# Side-chain swaps in a minibinder against 5-hydroxyisourate hydrolase

The target is 5-hydroxyisourate hydrolase from Pezizales, possibly a single domain of the protein. Its site combines strands bearing a phenylalanine and charged side chains with loops that present serines, leucines, aspartates and a basic patch.

Target sequence: MSTPTPAPKPAVTCHVLNTATGKPAPGIPCTLSRFLKLDDGTPSSSSFEVARALTNDDGRVAQWETRQKGAAGRLVVEEGFTYKIRFETWEYFGGETFFPYVEVVFTVKDAAQHYHIPLLLAPYSYTTYRGS

The binder has 82 residues and meets the site through helices 1 and 2.

Starting sequence: SLKELREEQENMAKLVASFFEEAKGLSKEKFLKFAKALKAALEEIVSNFAELVGNEEQTEKLKSFAKELLEKLFEKYKKAQQ

Modelled complex:
């Protein structure tokens, strides 16, 4: 019996923790977008959707519905580009939040790396950082 | 599928609209340089659609839609310069 091939890990993952409850935040729609890049290498403010997902019961995006084809149709990021994850936080809190949404913008300097984006989320504050 | 085509057309339309808002006040030289990045992005979107969906007829519809968006964009820019 052969060992199953591990599912490919997407280049970008995220995790949402509701710090007001101390629990994961499931069911949050997330959109991953890539910015256009200007001739001088800086990101423009124009972007297009490359993937979408919902956070699962653990508050995580483990797989994306991707519009960017890589090997076997998995999410691929492009080196030297800037991306954002948009978290649809308004409906998650039933409108009882300061944040209509949260966007985390990050640059991919090395496309071979994995980019994990935690979001520690409460109705009136959030914290993000580059996780692992 | 037809749903996937419509979603991608919406993705393109949003990108082009955002591009215009950012670019409408640029000099012609800067606008044309930036428009090359937009065109490359639209071509990438079409190429990925062709590979993921594999439907040649829908891919041609998406390609034509992208061309139409670009033509309208340049017309809008020209008018904004007047």
């Amino acid at each position: 019996m052969s060992t199953p091939t591990p599912a490919p890990k997407p280049a970008v993952t995220c995790h949402v923790l509701n710090t007001a409850t101390g629990k994961p935040a499931p069911g949050i729609p997330c959109t991953l977008s890539r910015f256009l890049k200007l001739d001088d290498g800086t990101p423009s403010s124009s972007s297009f959707e490359v993937a979408r997902a919902l956070t699962n019961d653990d508050g995580r995006v483990a797989q994306w519905e991707t519009r960017q084809k890589g090997a076997a149709g998995r999410l691929v990021v492009e080196e030297g580009f800037t991306y954002k994850i948009r978290f649809e936080t308004w409906e998650y809190f039933g409108g009882e939040t300061f944040f209509p949404y949260v966007e985390v913008v990050f640059t991919v300097k090395d496309a071979a790396q994995h980019y994990h984006i935690p979001l520690l989320l409460a109705p009136y504050s959030y914290t993000t950082y580059r996780g692992s | 599928s037809l749903k996937e085509l419509r979603e991608e057309q919406e993705n393109m339309a949003k990108l082009v609209a955002s591009f215009f808002e950012e670019a409408k006040g640029l000099s012609k030289e800067k606008f044309l340089k930036f428009a090359k990045a937009l065109k490359a992005a639209l071509e990438e979107i079409v190429s990925n659609f062709a590979e993921l969906v594999g439907n040649e007829e829908q891919t041609e519809k998406l390609k034509s839609f992208a061309k139409e968006l670009l033509e309208k964009l340049f017309e809008k820019y020209k008018k904004a310069q007047q």

Every structure and outcome here comes from computation, and nothing has been measured. Each design is compared with the template, the best design so far.

## E22D and E44D

Shortening both glutamates, with E22D and E44D, makes predicted binding much weaker. In the template, E22 on helix 1 hydrogen-bonds to target S45 and S46, including their backbone, while E44 on helix 2 forms a salt bridge with target R34. Aspartate keeps the charge but may lack the reach. The new complex cannot be modelled reliably, and neither swap can be singled out.

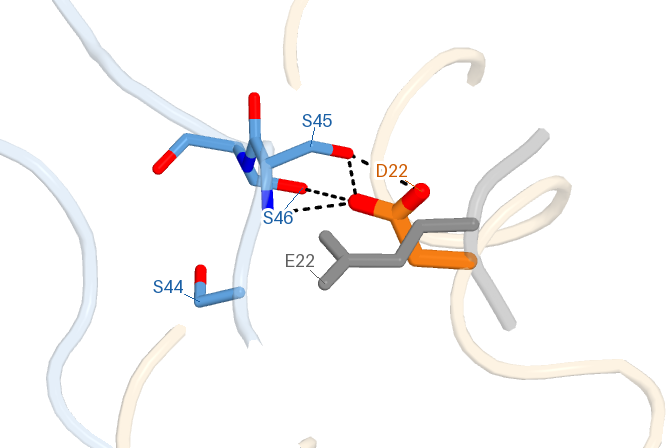
E22D beside target S44, S45 and S46, with the old side chain gray, the new one orange and target residues blue. Only one of the repeated predictions is pictured each time, with dashes for its possible hydrogen bonds; only those that persist from model to model count as bonds in the text.

## L15Y

With L15Y on helix 1, the modelled interface deteriorates. Leucine nestles among target L36, S46, S47 and F48. Of these, tyrosine keeps only F48, and it hydrogen-bonds to the backbone of target E49 while binder N11 loses its own bond there. The larger, polar-tipped ring probably fits this spot less well.

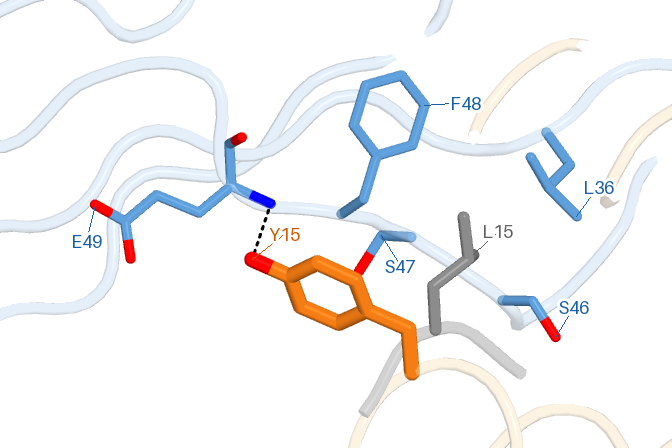
L15Y with target L36, S46, S47, F48 and E49.

## E8H and F34V

The design carrying E8H and F34V is far less likely to bind, by the model. Histidine trades the salt bridge with target R67 for a hydrogen bond. On helix 2, valine leaves target L36 and S44, touching L38 and D39 in that loop. Hydrogen bonds from binder N11 to target E49 and from binder E22 to target S46 also disappear, so the cost may be spread across the interface.

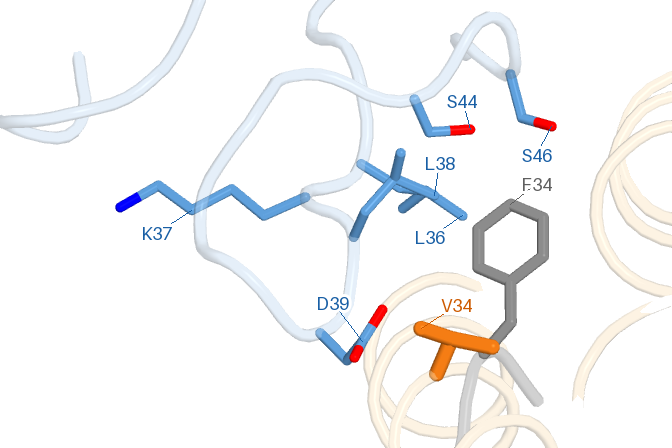
F34V with target L36, L38, D39 and S44.

## K33I

K33I on helix 2 leaves predicted binding about the same. Lysine and isoleucine both only graze target D39, so removing the charge apparently costs little here. The starting design remains the template.

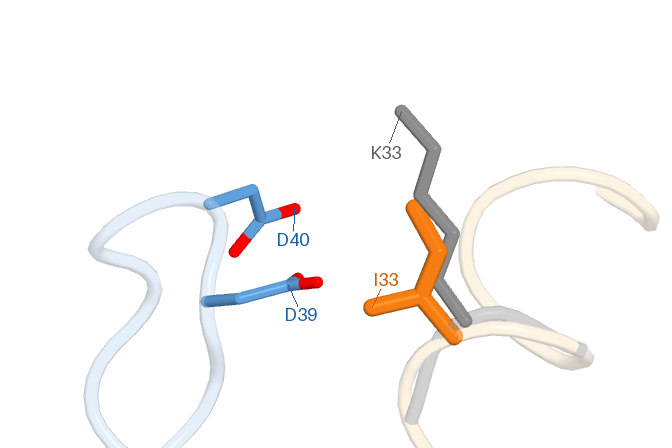
K33I near target D39 and D40.

## E8Y

Predicted binding is stronger with E8Y on helix 1. Tyrosine gives up the salt bridge to target R67 but still lies against it. An aromatic ring can pair favorably with arginine's flat, charged end, which may explain the gain. This design becomes the template.

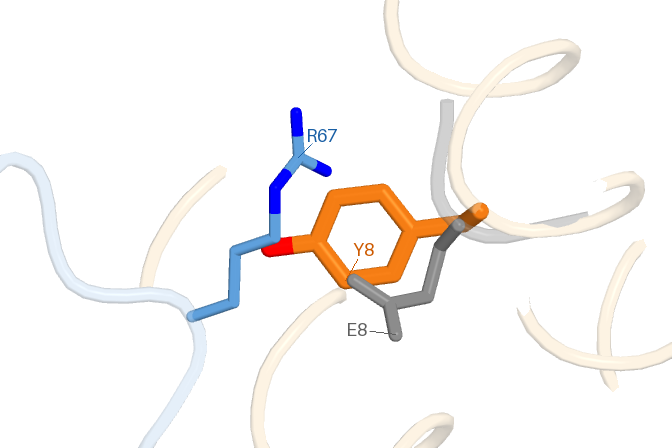
E8Y beside target R67.

## Y8L, L15M, F34Y and I45V

Combining Y8L, L15M, F34Y and I45V makes the modelled interface deteriorate sharply. Binder L8 loses target R67. Methionine keeps target F48 and makes a backbone hydrogen bond to S46, but releases L36 and S47. Binder Y34 retains only target L38, while V45 still meets target F48. Binder S18 and E22 also lose hydrogen bonds to target S46. Together these changes suggest a generally looser fit.

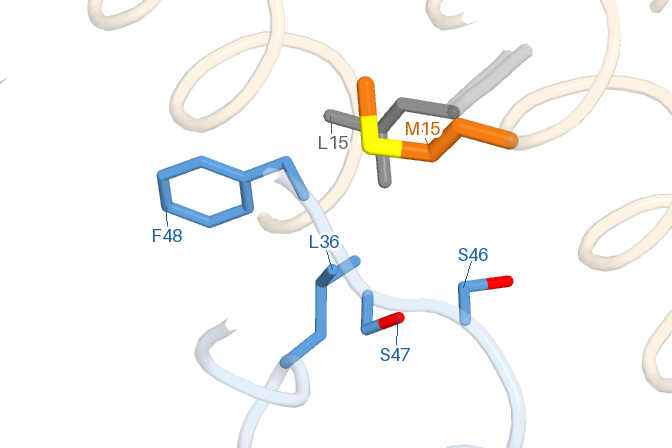
L15M with target L36, S46, S47 and F48.

## Y8F and S18F

Y8F and S18F together give much weaker predicted binding. In the template, Y8 rests against target R67, and S18, also on helix 1, hydrogen-bonds to target S46. A phenyl ring at 18 cannot make that side-chain bond and may crowd the loop. The model finds no dependable placement for this binder, however, and the hydroxyl removed at 8 could also matter.

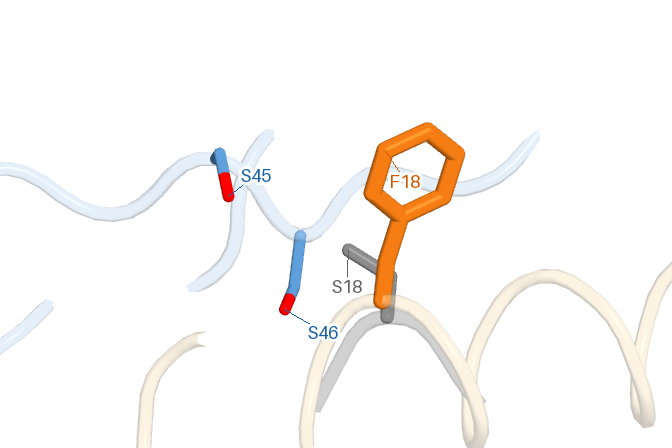
S18F next to target S45 and S46.

## I45T

By the model, I45T on helix 2 makes the design less likely to bind. Isoleucine presses against target F48, which the smaller, more polar threonine hardly reaches. Binder L15 also loses target L36 and F48, and binder E7 loses its salt bridge to target R67. Position 45 thus appears to support a hydrophobic cluster shared by both helices.

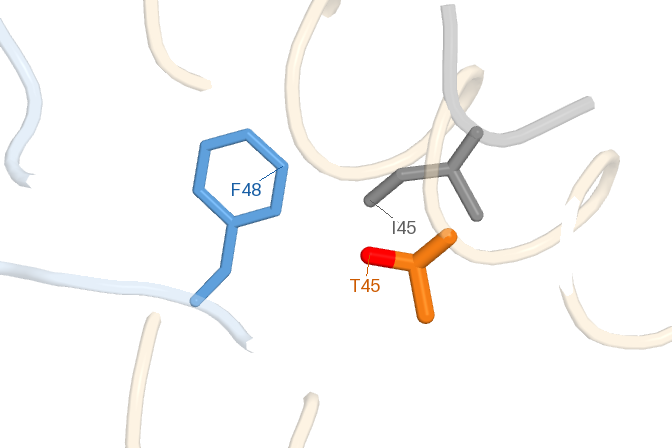
I45T beside target F48.

## E7D, Q9E, F19V and L52K

The modelled interface improves with E7D, Q9E, F19V and L52K. On helix 2, leucine's contact with target R67 gives way to a hydrogen bond from lysine to the backbone of target T66. On helix 1, E7 forms salt bridges with target R52 and R67, whereas D7 here only skims R67. Position 9 has no lasting contact, and V19 preserves the backbone hydrogen bond to target S46.

Elsewhere, binder K33 and K36 gain salt bridges with target D40 and D39, respectively. The new polar contacts plausibly outweigh the losses, though no swap is isolated. All four carry forward.

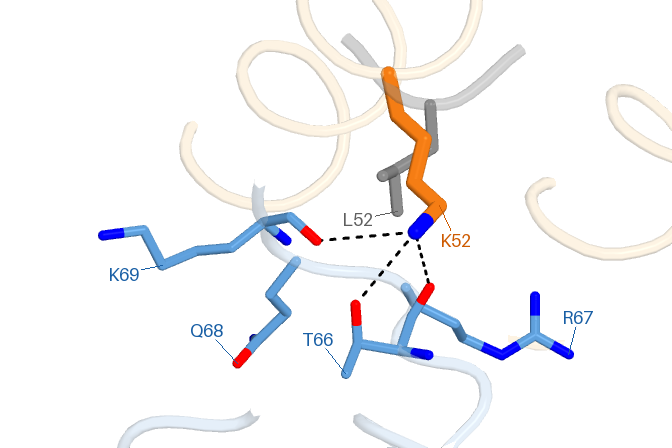
L52K with target T66, R67, Q68 and K69.

## N55S

Predicted binding is essentially unchanged by N55S. Neither asparagine nor serine at this binder loop position holds a contact with the target, which probably explains the indifference. The template keeps N55.

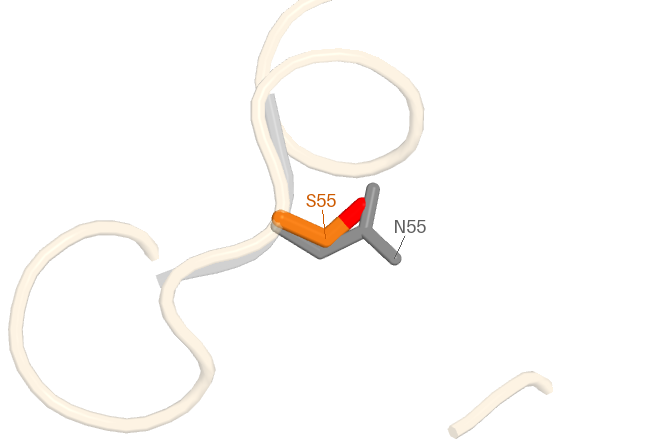
N55S, with no target residue near enough to draw.

## Y8E and F34L

Y8E and F34L make the design more likely to bind, by the model. Glutamate restores the salt bridge with target R67, while leucine only brushes target L36, L38 and S44, the last two of which phenylalanine contacts more fully. Binder N11, S18 and K33 gain packing against target R67, S46 and L38, respectively.

The smaller residue at 34 may let its neighbors settle closer. Since tyrosine outperforms glutamate in the starting background, this paired result does not establish glutamate as better by itself. Both swaps enter the template.

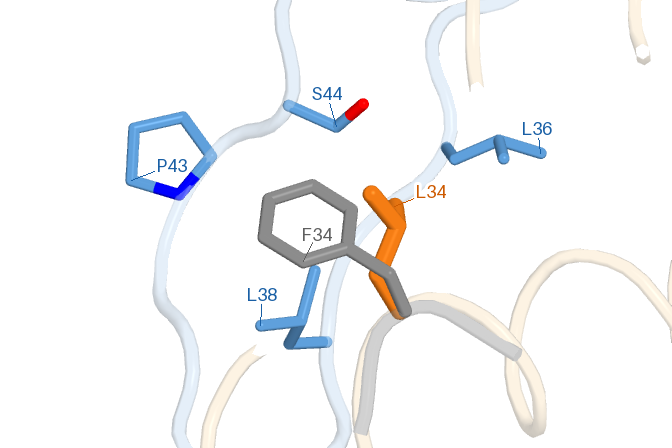
F34L with target L36, L38, P43 and S44.

## K30R and E51D

With K30R and E51D on helix 2, predicted binding stays about level. Lysine scarcely reaches target L38, whereas arginine forms a salt bridge with target D40 and a hydrogen bond with T42. Either acid at 51 lies against target K69. The contacts do not explain why the added bonds bring no gain, and neither swap is retained.

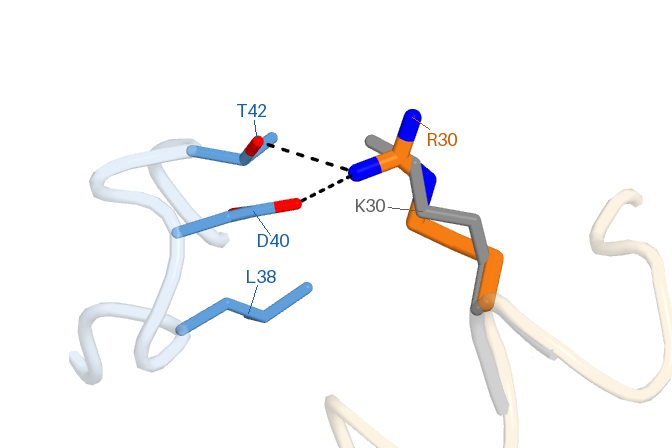
K30R with target L38, D40 and T42.

## D7Q, L34I, N48D and K52Q

Predicted binding weakens greatly with D7Q, L34I, N48D and K52Q. In the current template, D7 forms salt bridges with target R52 and R67, and neutral glutamine loses them. Binder Q52 shifts from target T66 and R67 toward Q68 and the A71 backbone. Binder I34 touches target S44, and D48 keeps target Q68. Lost charge pairing and the relocated hydrogen bond are plausible causes, but cannot be separated from the other changes.

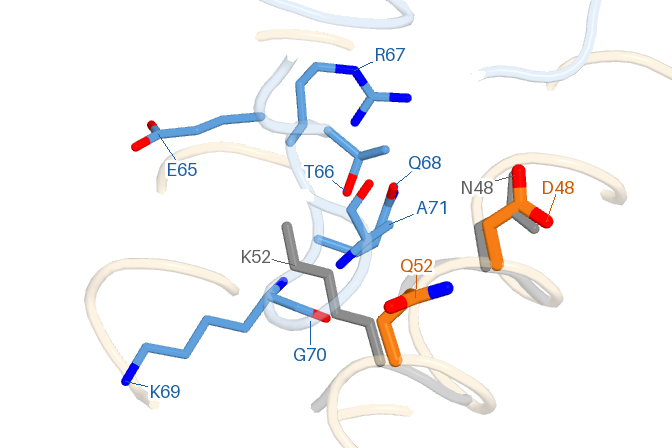
K52Q and N48D along target residues E65 to A71.

## V19L and L38W

Enlarging two side chains, with V19L and L38W, leaves the design far less likely to bind, by the model. Binder L19 keeps the backbone hydrogen bond to target S46 and adds packing there. On helix 2, W38 leans on target L36, which leucine only grazes. Binder S18, however, loses its backbone hydrogen bond to target S46. The added bulk may displace the loop, although position 19 accommodates phenylalanine in earlier templates.

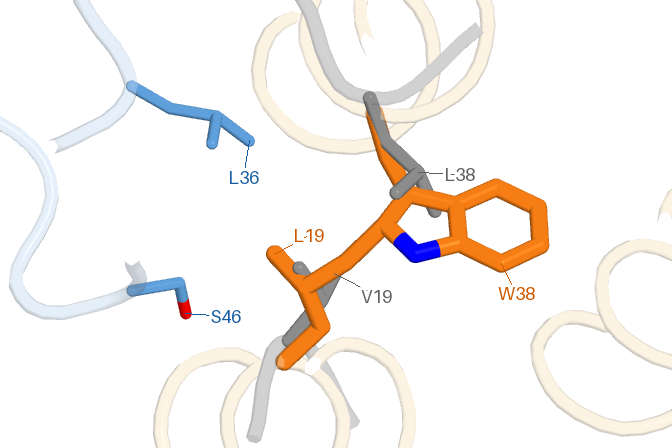
V19L and L38W with target L36 and S46.

## L15H, I45N, E51K and K52R

The modelled interface deteriorates severely under L15H, I45N, E51K and K52R. Histidine keeps most of leucine's partners but loses target S46, and asparagine retains little contact with target F48. Binder K51 draws away from target K69, while binder R52 sits close to the like-charged target R67. Polar groups in the hydrophobic cluster and extra positive charge at the basic loop probably both contribute.

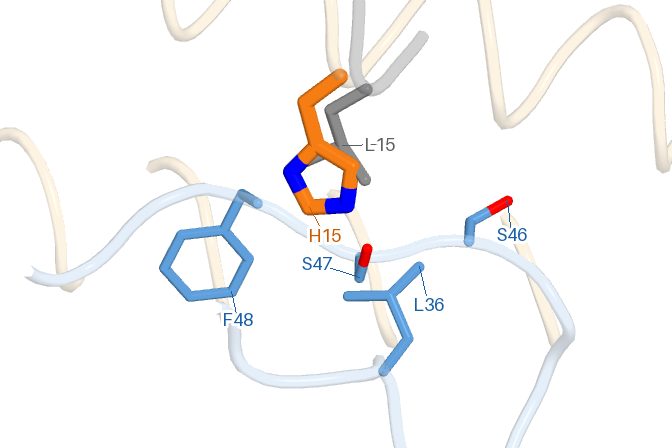
L15H with target L36, S46, S47 and F48.

## L15F, E22A, K33R and L38I

L15F, E22A, K33R and L38I yield much weaker predicted binding. Alanine removes the hydrogen bonds from binder E22 to target S44, S45 and S46, and binder F15 and S18 lose contacts with target S46. Binder R33 keeps the salt bridge to target D40, and I38 remains marginal to target L36. Release of the serine loop is a likely explanation, though E22A is not tested alone.

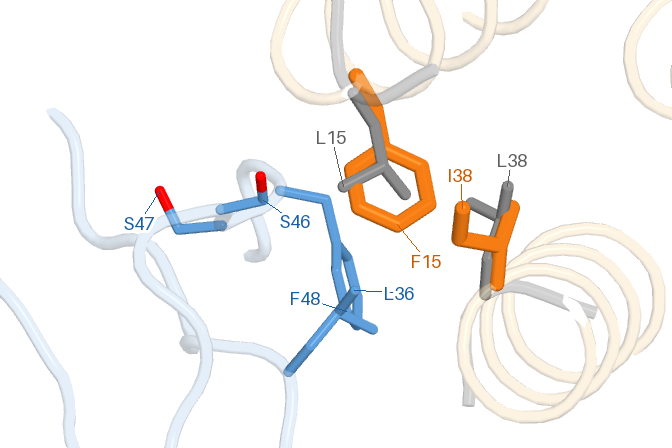
L15F and L38I with target L36, S46, S47 and F48.

## The final design: E7D, Q9E, F19V, F34L and L52K

The best design overall is the template produced by Y8E and F34L. It differs from the start by E7D, Q9E, F19V, F34L and L52K, with position 8 back at glutamate. Its predicted binding is much stronger than the starting design's, and its interface is modelled with confidence.

Final sequence: SLKELRDEEENMAKLVASVFEEAKGLSKEKFLKLAKALKAALEEIVSNFAEKVGNEEQTEKLKSFAKELLEKLFEKYKKAQQ

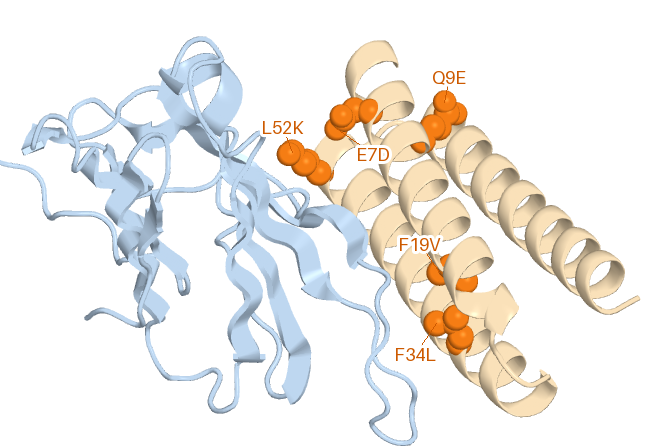
The final complex, with the target pale blue, the binder pale orange and side chains that differ from the start as orange spheres.

## What this target wants from a binder

The predictions favor an aliphatic center, with binder L15 and I45, joined by A41, around target F48. Single swaps support leucine over tyrosine at 15 and isoleucine over threonine at 45. Beside this center, the target's serine loop appears to suit a small hydrogen-bonding S18 and a long, acidic E22.

At the edges, the favored design matches charges. Binder D7 and E8 face target R67, with D7 also reaching R52, and tyrosine is a workable alternative at 8. Binder E44 pairs with target R34, binder K33 and K36 with target D40 and D39, and binder K52 hydrogen-bonds to the target T66 backbone.

The predictions argue against polar residues at 15 and 45, shorter side chains at 22, bulky rings at 18 and 38, and further positive charge facing target R67 and K69. Apart from L15Y and I45T, these cautions rest on combined swaps and are less certain.